User: The target is a putative toxin-antitoxin system toxin component of the PIN family, from Lysobacter.

Target sequence: MADLFRHHPRRHPLIDAAPTATTFVLDTNAWLDLLVFTDPSLAGFADAARDGSVRIVTDHRAIAELERVLRYGVLRLDEAAARSHLDVTRRLATCIDVPAMTLPRCRDPDDQMFLEIAVAARADALLTRDAELLRMARRMAREHGVAVVAPSMWRDVSAQMSKR

Starting nanobody, numbered sequentially: EVQLVESGGGLVQPGRSLTLSCAASGFTFSTYISGWYRQAPGKQRELVAAIGGGGTNYADSVKGRFTISRDNAKNSIYLQMNSLRPEDTALYYCAAGTVKDPDPVYWGQGTQVTVSS

This is the structural model for those sequences.
């Protein structure tokens, strides 16, 4: 009881509302580009997540897909490396519960979850190179305020959000 | 049906260069993951170089000497191998997969690279 009354009003001395961290969802291939492939277009993205200027959101379905993919033979990752990448993912991303919702349908039903996560998180953008997800960009922006863009655009998205 | 066809292998002297090519049919390399792997006799198959959506990954033993690239118009990947060493002697395989298929590993038949003086 007494600890509830120690909250100082001054701990929130907002003169102007500071922009919140720019919130992203990554599809599975974007995670691989970040974790495994050292994609130059994602340079600095992990550091931005660590320092809090970027927030990454995921859910249990997207983590489960990444876990399966990290063990695919084409990557030739041993168990320790796959576990390490998954541990990094869990440290960098916030896992949320995504409620049932009605959204525009992606042609590939396995990708529908990324749209759902992005809307539930009120993400600024979904980062993807998948052409079917990118085809939905206009509808997702118009109907839900979520950009769907290539990973190379993450800095541009962050810059636009800081101007709001 | 998916087919991956490697070419460009051969016998070369140490210090020379070689370019491997892999053409795909029934599969599009602009999907998520493809690469080059090699297997020397009596050894396990190892990653040489892989290419994802926008980035690459190299084995430490080839870093700085080998370069993977992808040409989406020709639906092909390449391995430029410079400063070749006898230790690079192996059967080189092209491989590809996607994140969406439960068992998505397609392999070519391999092309032999032999580095010998």
């Amino acid at each position: 009881m007494a600890d509830l009354f120690r909250h100082h009003p001054r701990r929130h001395p907002l003169i102007d509302a500071a922009p919140t961290a720019t919130t992203f969802v990554l599809d599975t291939n974007a995670w691989l580009d970040l974790l495994v492939f050292t994609d130059p277009s994602l340079a600095g993205f992990a550091d931005a997540a660590r320092d809090g200027s970027v927030r990454i959101v995921t859910d249990h379905r997207a983590i489960a897909e990444l876990e399966r993919v990290l063990r695919y033979g084409v990557l030739r990752l041993d168990e320790a490396a796959a576990r390490s990448h998954l541990d990094v993912t869990r440290r960098l991303a916030t896992c949320i519960d995504v409620p049932a919702m009605t959204l525009p349908r992606c042609r590939d039903p396995d990708d529908q979850m990324f749209l759902e996560i992005a809307v539930a998180a009120r993400a600024d953008a979904l980062l993807t190179r998948d052409a079917e997800l990118l085809r939905m960009a206009r509808r997702m922006a118009r109907e839900h305020g979520v950009a769907v863009v290539a990973p190379s655009m993450w800095r541009d998205v962050s810059a636009q959000m800081s101007k709001r | 049906e998916v087919q991956l066809v490697e070419s460009g292998g051969g016998l070369v002297q140490p210090g020379r260069s070689l370019t491997l090519s892999c053409a795909a049919s029934g599969f599009t390399f602009s999907t998520y993951i493809s690469g080059w792997y090699r297997q020397a006799p009596g050894k396990q198959r190892e990653l040489v170089a892989a290419i994802g959506g926008g980035g690459t990954n190299y084995a430490d033993s080839v870093k700085g000497r080998f370069t993977i690239s992808r040409d989406n118009a020709k639906n092909s990947i390449y391995l430029q191998m410079n400063s070749l060493r006898p230790e690079d002697t192996a059967l080189y395989y092209c491989a590809a997969g996607t994140v969406k298929d439960p068992d998505p590993v397609y392999w070519g038949q391999g092309t032999q690279v032999t580095v010998s003086s």

All structures and binding outcomes here are computed predictions, not measurements. How does a variant with G55V and K100R fare?

Expert: It ranks far worse than the starting design, which remains the reference. In the reference, G55 in CDR2 lightly brushes target D33 and F37 through P40, while K100 in CDR3 forms salt bridges with target D108 and D111. The variant has no reliable bound position. Valine may crowd CDR2, or arginine may fit the acidic site poorly despite keeping the charge, but their effects cannot be separated.

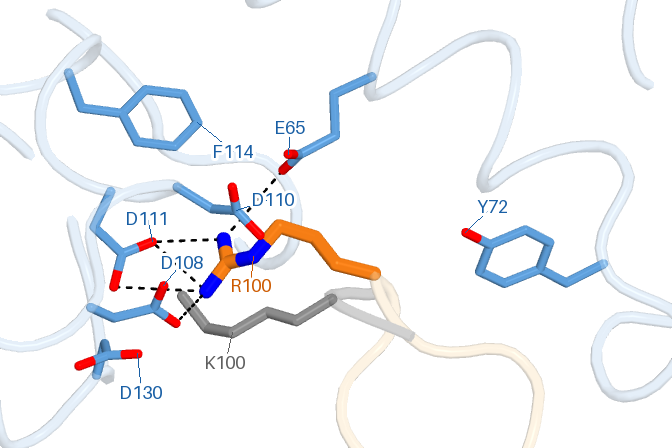
K100R is shown near target D108, D110 and D111, with the old side chain gray, the new one orange and target residues blue. Here and below, any dashes link polar atoms that lie close in one sampled model; the text follows the consensus of the predictions, so the two can differ.

User: What does Y32N do?

Expert: It ranks better and becomes the reference. Neither tyrosine nor asparagine at this CDR1 position keeps a steady contact with the target, so the effect may be indirect. In CDR2, the G55 backbone gains a hydrogen bond to target D33, G53 loses its bond to target R129, and T56 switches its backbone partner from target F37 to T38.

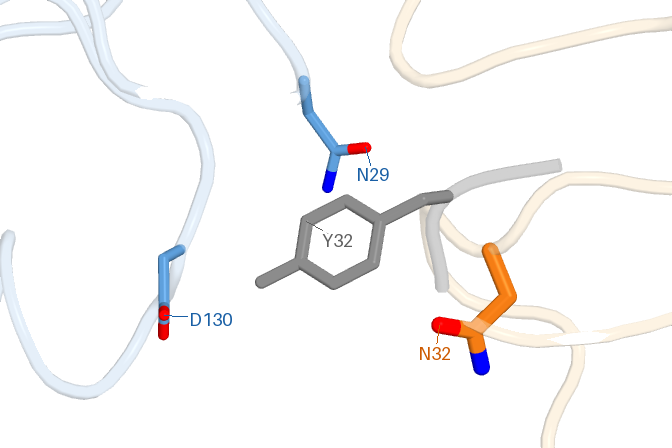
Y32N is shown with target N29 and D130.

User: What about T31A together with I33T?

Expert: This variant scores far below the reference and is dropped. Both mutations lie in CDR1, where T31 only grazes target N29 and R129, but I33 rests against target L32, V74 and L75. Afterward, the binder cannot be placed with confidence. A smaller, polar threonine plausibly suits that hydrophobic patch poorly, although T31A may contribute.

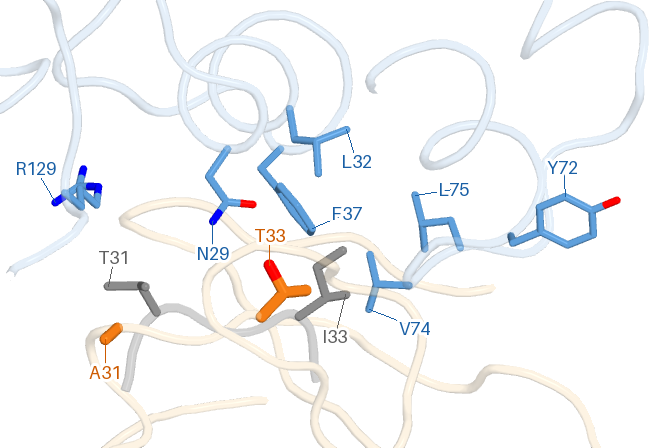
I33T and T31A are shown with target N29, L32, V74, L75 and R129.

User: How does G52N compare?

Expert: It scores above the reference and is carried forward with Y32N. Glycine at this CDR2 position hardly reaches target D33 and F37. Asparagine lies against F37 and hydrogen bonds to target N29, D33 and R129, so its amide, both a donor and an acceptor, seems to fill a vacant polar site. Nearby, the backbone of binder G53 through G55 gives up its bonds to target D33, while G54 and G55 bond to target D39. Framework L47 also gains contact with target R76.

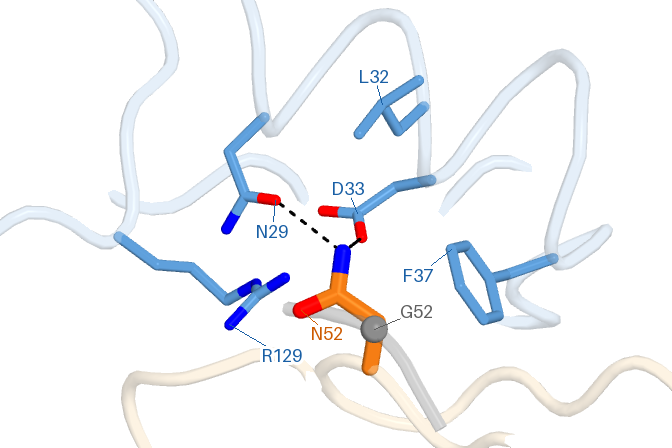
G52N is shown with target N29, D33, F37 and R129.

User: And T56Q with D101S?

Expert: The pair ranks about level with the reference, which stays. Position 56 in CDR2 bonds backbone to backbone with target F37, something glutamine does just as threonine does. Position 101 in CDR3 only skims target Y72, whether aspartate or serine. Neither side chain appears to carry much of the interface.

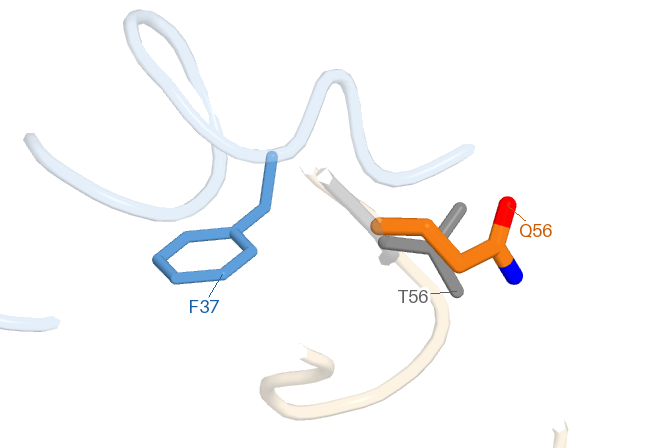
T56Q is shown beside target F37.

User: What happens with N32Y and N52H?

Expert: The variant ranks better and becomes the reference. The restored Y32 still has no stable target contact. H52 keeps hydrogen bonds to target N29 and D33 and the contact with F37, and adds packing against N29, but does not bond to R129. Binder G55 also loses its bond to target D39, and K100 a salt bridge to target D130. The histidine ring may fill the site more fully while remaining polar, but this comparison cannot credit either mutation alone.

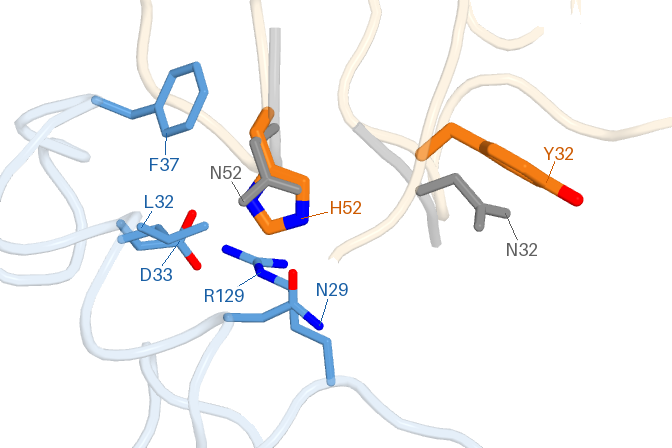
N52H and N32Y are shown with target N29, D33, F37 and R129.

User: Where does N57A land?

Expert: It scores below the reference, so N57 stays. Both side chains at this CDR2 position lean on target V36 and F37, though alanine offers less surface. Elsewhere, binder I33 loses contact with target L75, and framework Y37 with target R76, suggesting that the shorter side chain lets the binder settle differently.

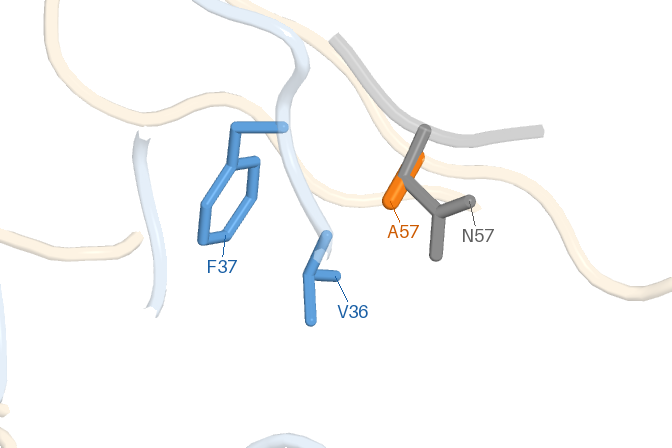
N57A is shown with target V36 and F37.

User: What is the result of G54H?

Expert: It roughly ties with the reference and is not kept. This CDR2 residue hydrogen bonds to target D39 through its backbone, and histidine preserves that bond. There appears to be room for a ring here, but little for it to gain.

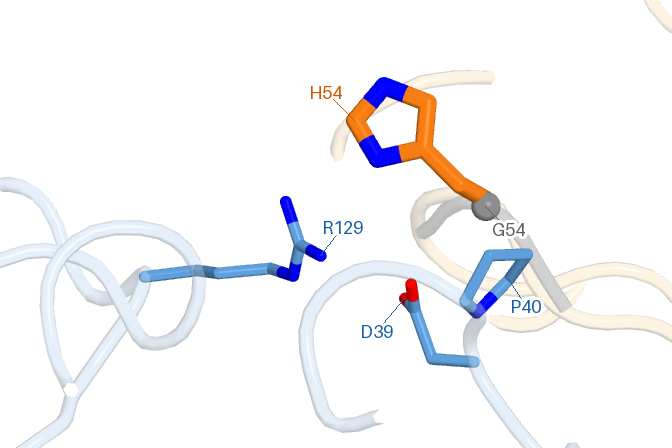
G54H is shown with target D39, P40 and R129.

User: How about A50P?

Expert: It ranks far worse, and alanine stays. Proline still sits against target F37, as alanine does, but binder H52 loses its hydrogen bond to target N29, and binder I33 and Y37 part from target L75 and R76, respectively. Proline restricts the backbone and lacks an amide hydrogen, so it may distort the strand leading into CDR2.

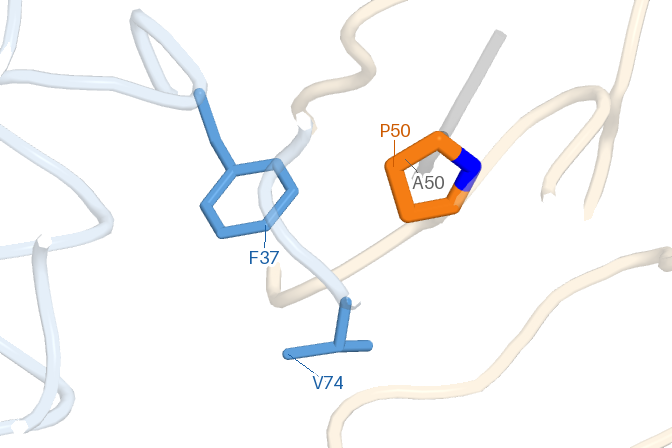
A50P is shown with target F37 and V74.

User: What do I51Y and H52Q do together?

Expert: They score below the reference and are set aside. Position 51 in CDR2 has only glancing contact with target F37 either way. Q52 still meets F37 and bonds to target D33, but it bonds to the backbone of target N29 and no longer packs against that residue. Binder I33, A50 and V99 lose their respective contacts with target L75, F37 and T28. Either the flexible glutamine or the bulky tyrosine could be loosening the fit.

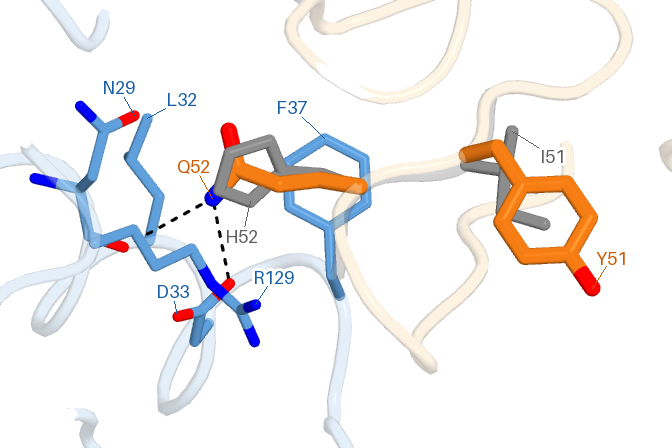
H52Q and I51Y are shown with target N29, D33 and F37.

User: And S34T with H52N?

Expert: The ranking is about the same, so the reference holds. Position 34 in CDR1 has no lasting target contact as serine or threonine. N52 gives up histidine's packing against target N29, but bonds to N29, D33 and R129 and stays against F37. Asparagine thus looks like a workable alternative to histidine, at least alongside S34T.

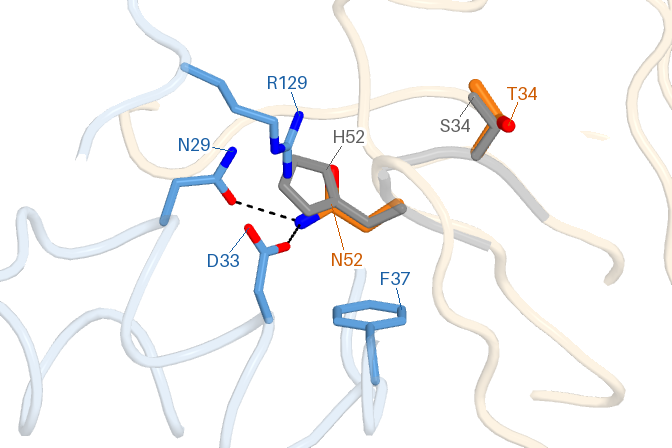
H52N and S34T are shown with target N29, D33, F37 and R129.

User: How does G55H fare?

Expert: It scores far below the reference and is discarded. G55 lies just within reach of target F37, T38, D39 and P40, and with histidine no dependable binding arrangement emerges. The CDR2 turn probably needs glycine's small size or backbone freedom here. That would also fit the earlier variant containing G55V.

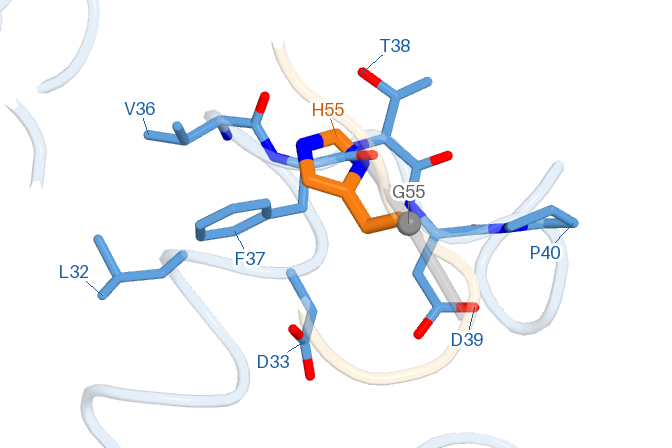
G55H is shown with the variant laid onto the reference's pose, near target D33 and F37 through P40.

User: What about I51M?

Expert: It ranks on a par with the reference, and isoleucine stays. Methionine, like isoleucine, only brushes target F37. Neighboring binder A50 loses its packing against F37 at no evident cost. Position 51 seems to tolerate another hydrophobic side chain of similar size.

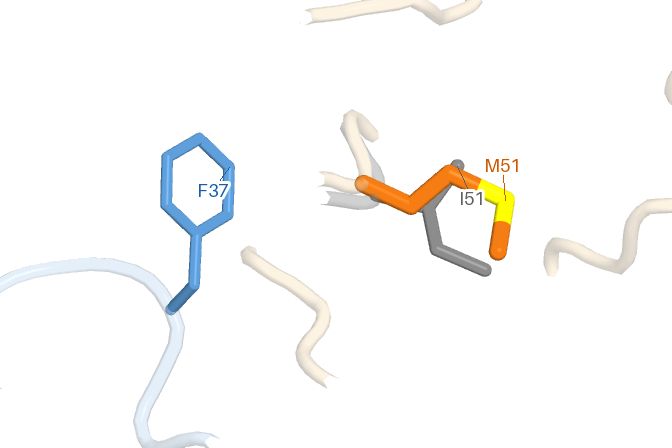
I51M is shown beside target F37.

User: What comes of T98R?

Expert: This variant ranks worse and is not kept. T98 in CDR3 grazes target Y72, whereas arginine finds no steady partner. Binder D103 gains a salt bridge with target R76 and V99 gains contact with target L32, but binder I33 and Y37 separate from target L75 and R76. The mutation may rearrange CDR3 in a way that costs more than the new contacts return.

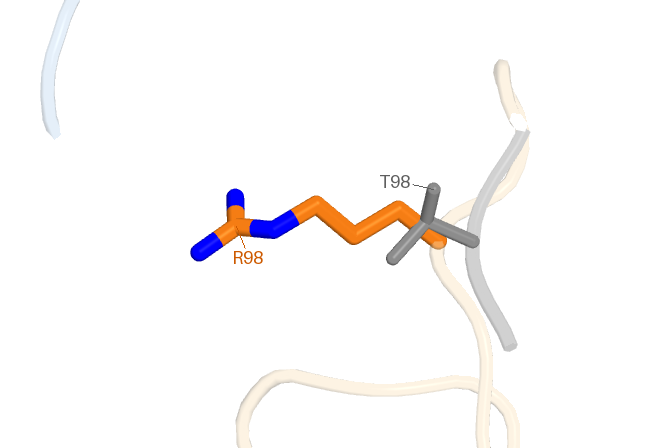
T98R is shown with no target residue close enough to be drawn.

User: How does V99Y compare?

Expert: It scores below the reference, which keeps valine. V99 in CDR3 nestles against target T28, N29 and V69. Tyrosine retains those contacts and reaches target L32 too, but binder H52 loses its bond to N29, and binder I33 and Y37 again lose target L75 and R76. The large ring may push neighboring parts of the interface out of place.

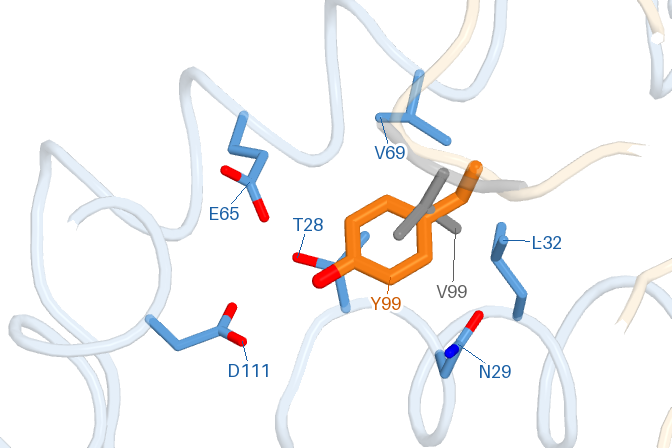
V99Y is shown with target T28, N29, L32 and V69.

User: And G97P?

Expert: It ranks far worse, leaving the reference unchanged. Proline presses against target V74, which glycine scarcely reaches. Further along CDR3, however, P102 loses its backbone hydrogen bond with target G73, and P104 loses its own contact with V74. A rigid residue at the loop's base probably disturbs the shape that presents them.

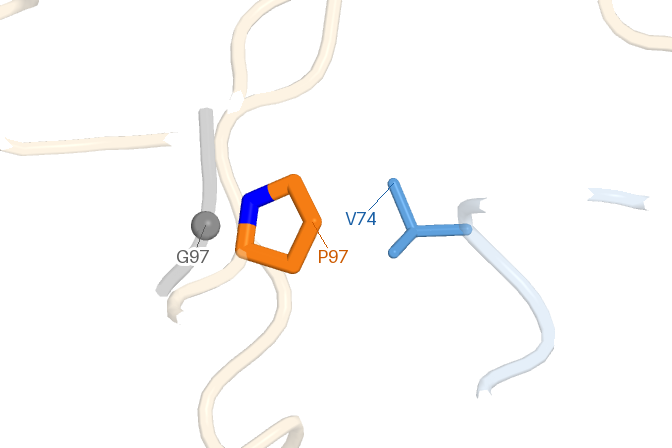
G97P is shown beside target V74.

User: Which design is best overall?

Expert: It is the reference established by N32Y and N52H: EVQLVESGGGLVQPGRSLTLSCAASGFTFSTYISGWYRQAPGKQRELVAAIHGGGTNYADSVKGRFTISRDNAKNSIYLQMNSLRPEDTALYYCAAGTVKDPDPVYWGQGTQVTVSS

Because position 32 is back to tyrosine, G52H is its only difference from the start. With that mutation alone it ranks far better than the starting design, and its interface is predicted with confidence.

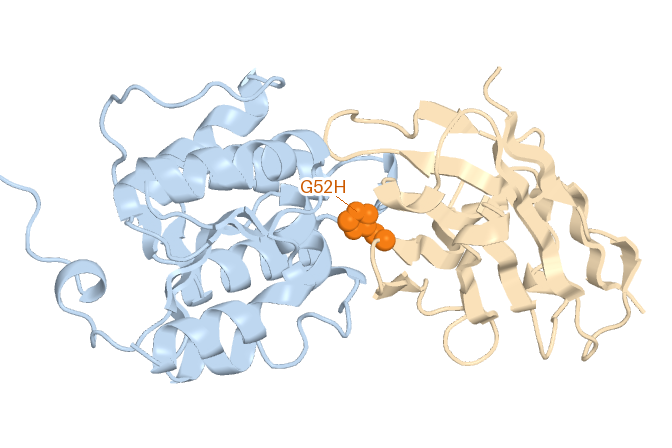
The whole final complex is shown with the target pale blue, the binder pale orange and the G52H side chain as orange spheres.

User: What does this target want from a binder?

Expert: The predictions favor a compact polar side chain at binder position 52, histidine or possibly asparagine, that bonds to target N29 and D33 while resting on F37. Around it, they favor small A50 against target F37, N57 against target V36 and F37, and hydrophobic I33 against target F37, V74 and L75. Modestly sized V99 fits target T28, N29 and V69, and positive K100 pairs with target D108 and D111, although neither K100 nor I33 is mutated alone.

Framework Y37 bonds to the target V74 backbone and joins L47 against target R76, while binder P102 and P104 cover target Y72 through V74. Binder positions 54 and 56 bond through their backbones and appear tolerant of other side chains.

The predictions disfavor proline at binder positions 50 or 97, bulk at 55, alanine at 57, arginine at 98 and tyrosine at 99. They favor filling the polar site at position 52 while preserving the loop shapes and packing around it.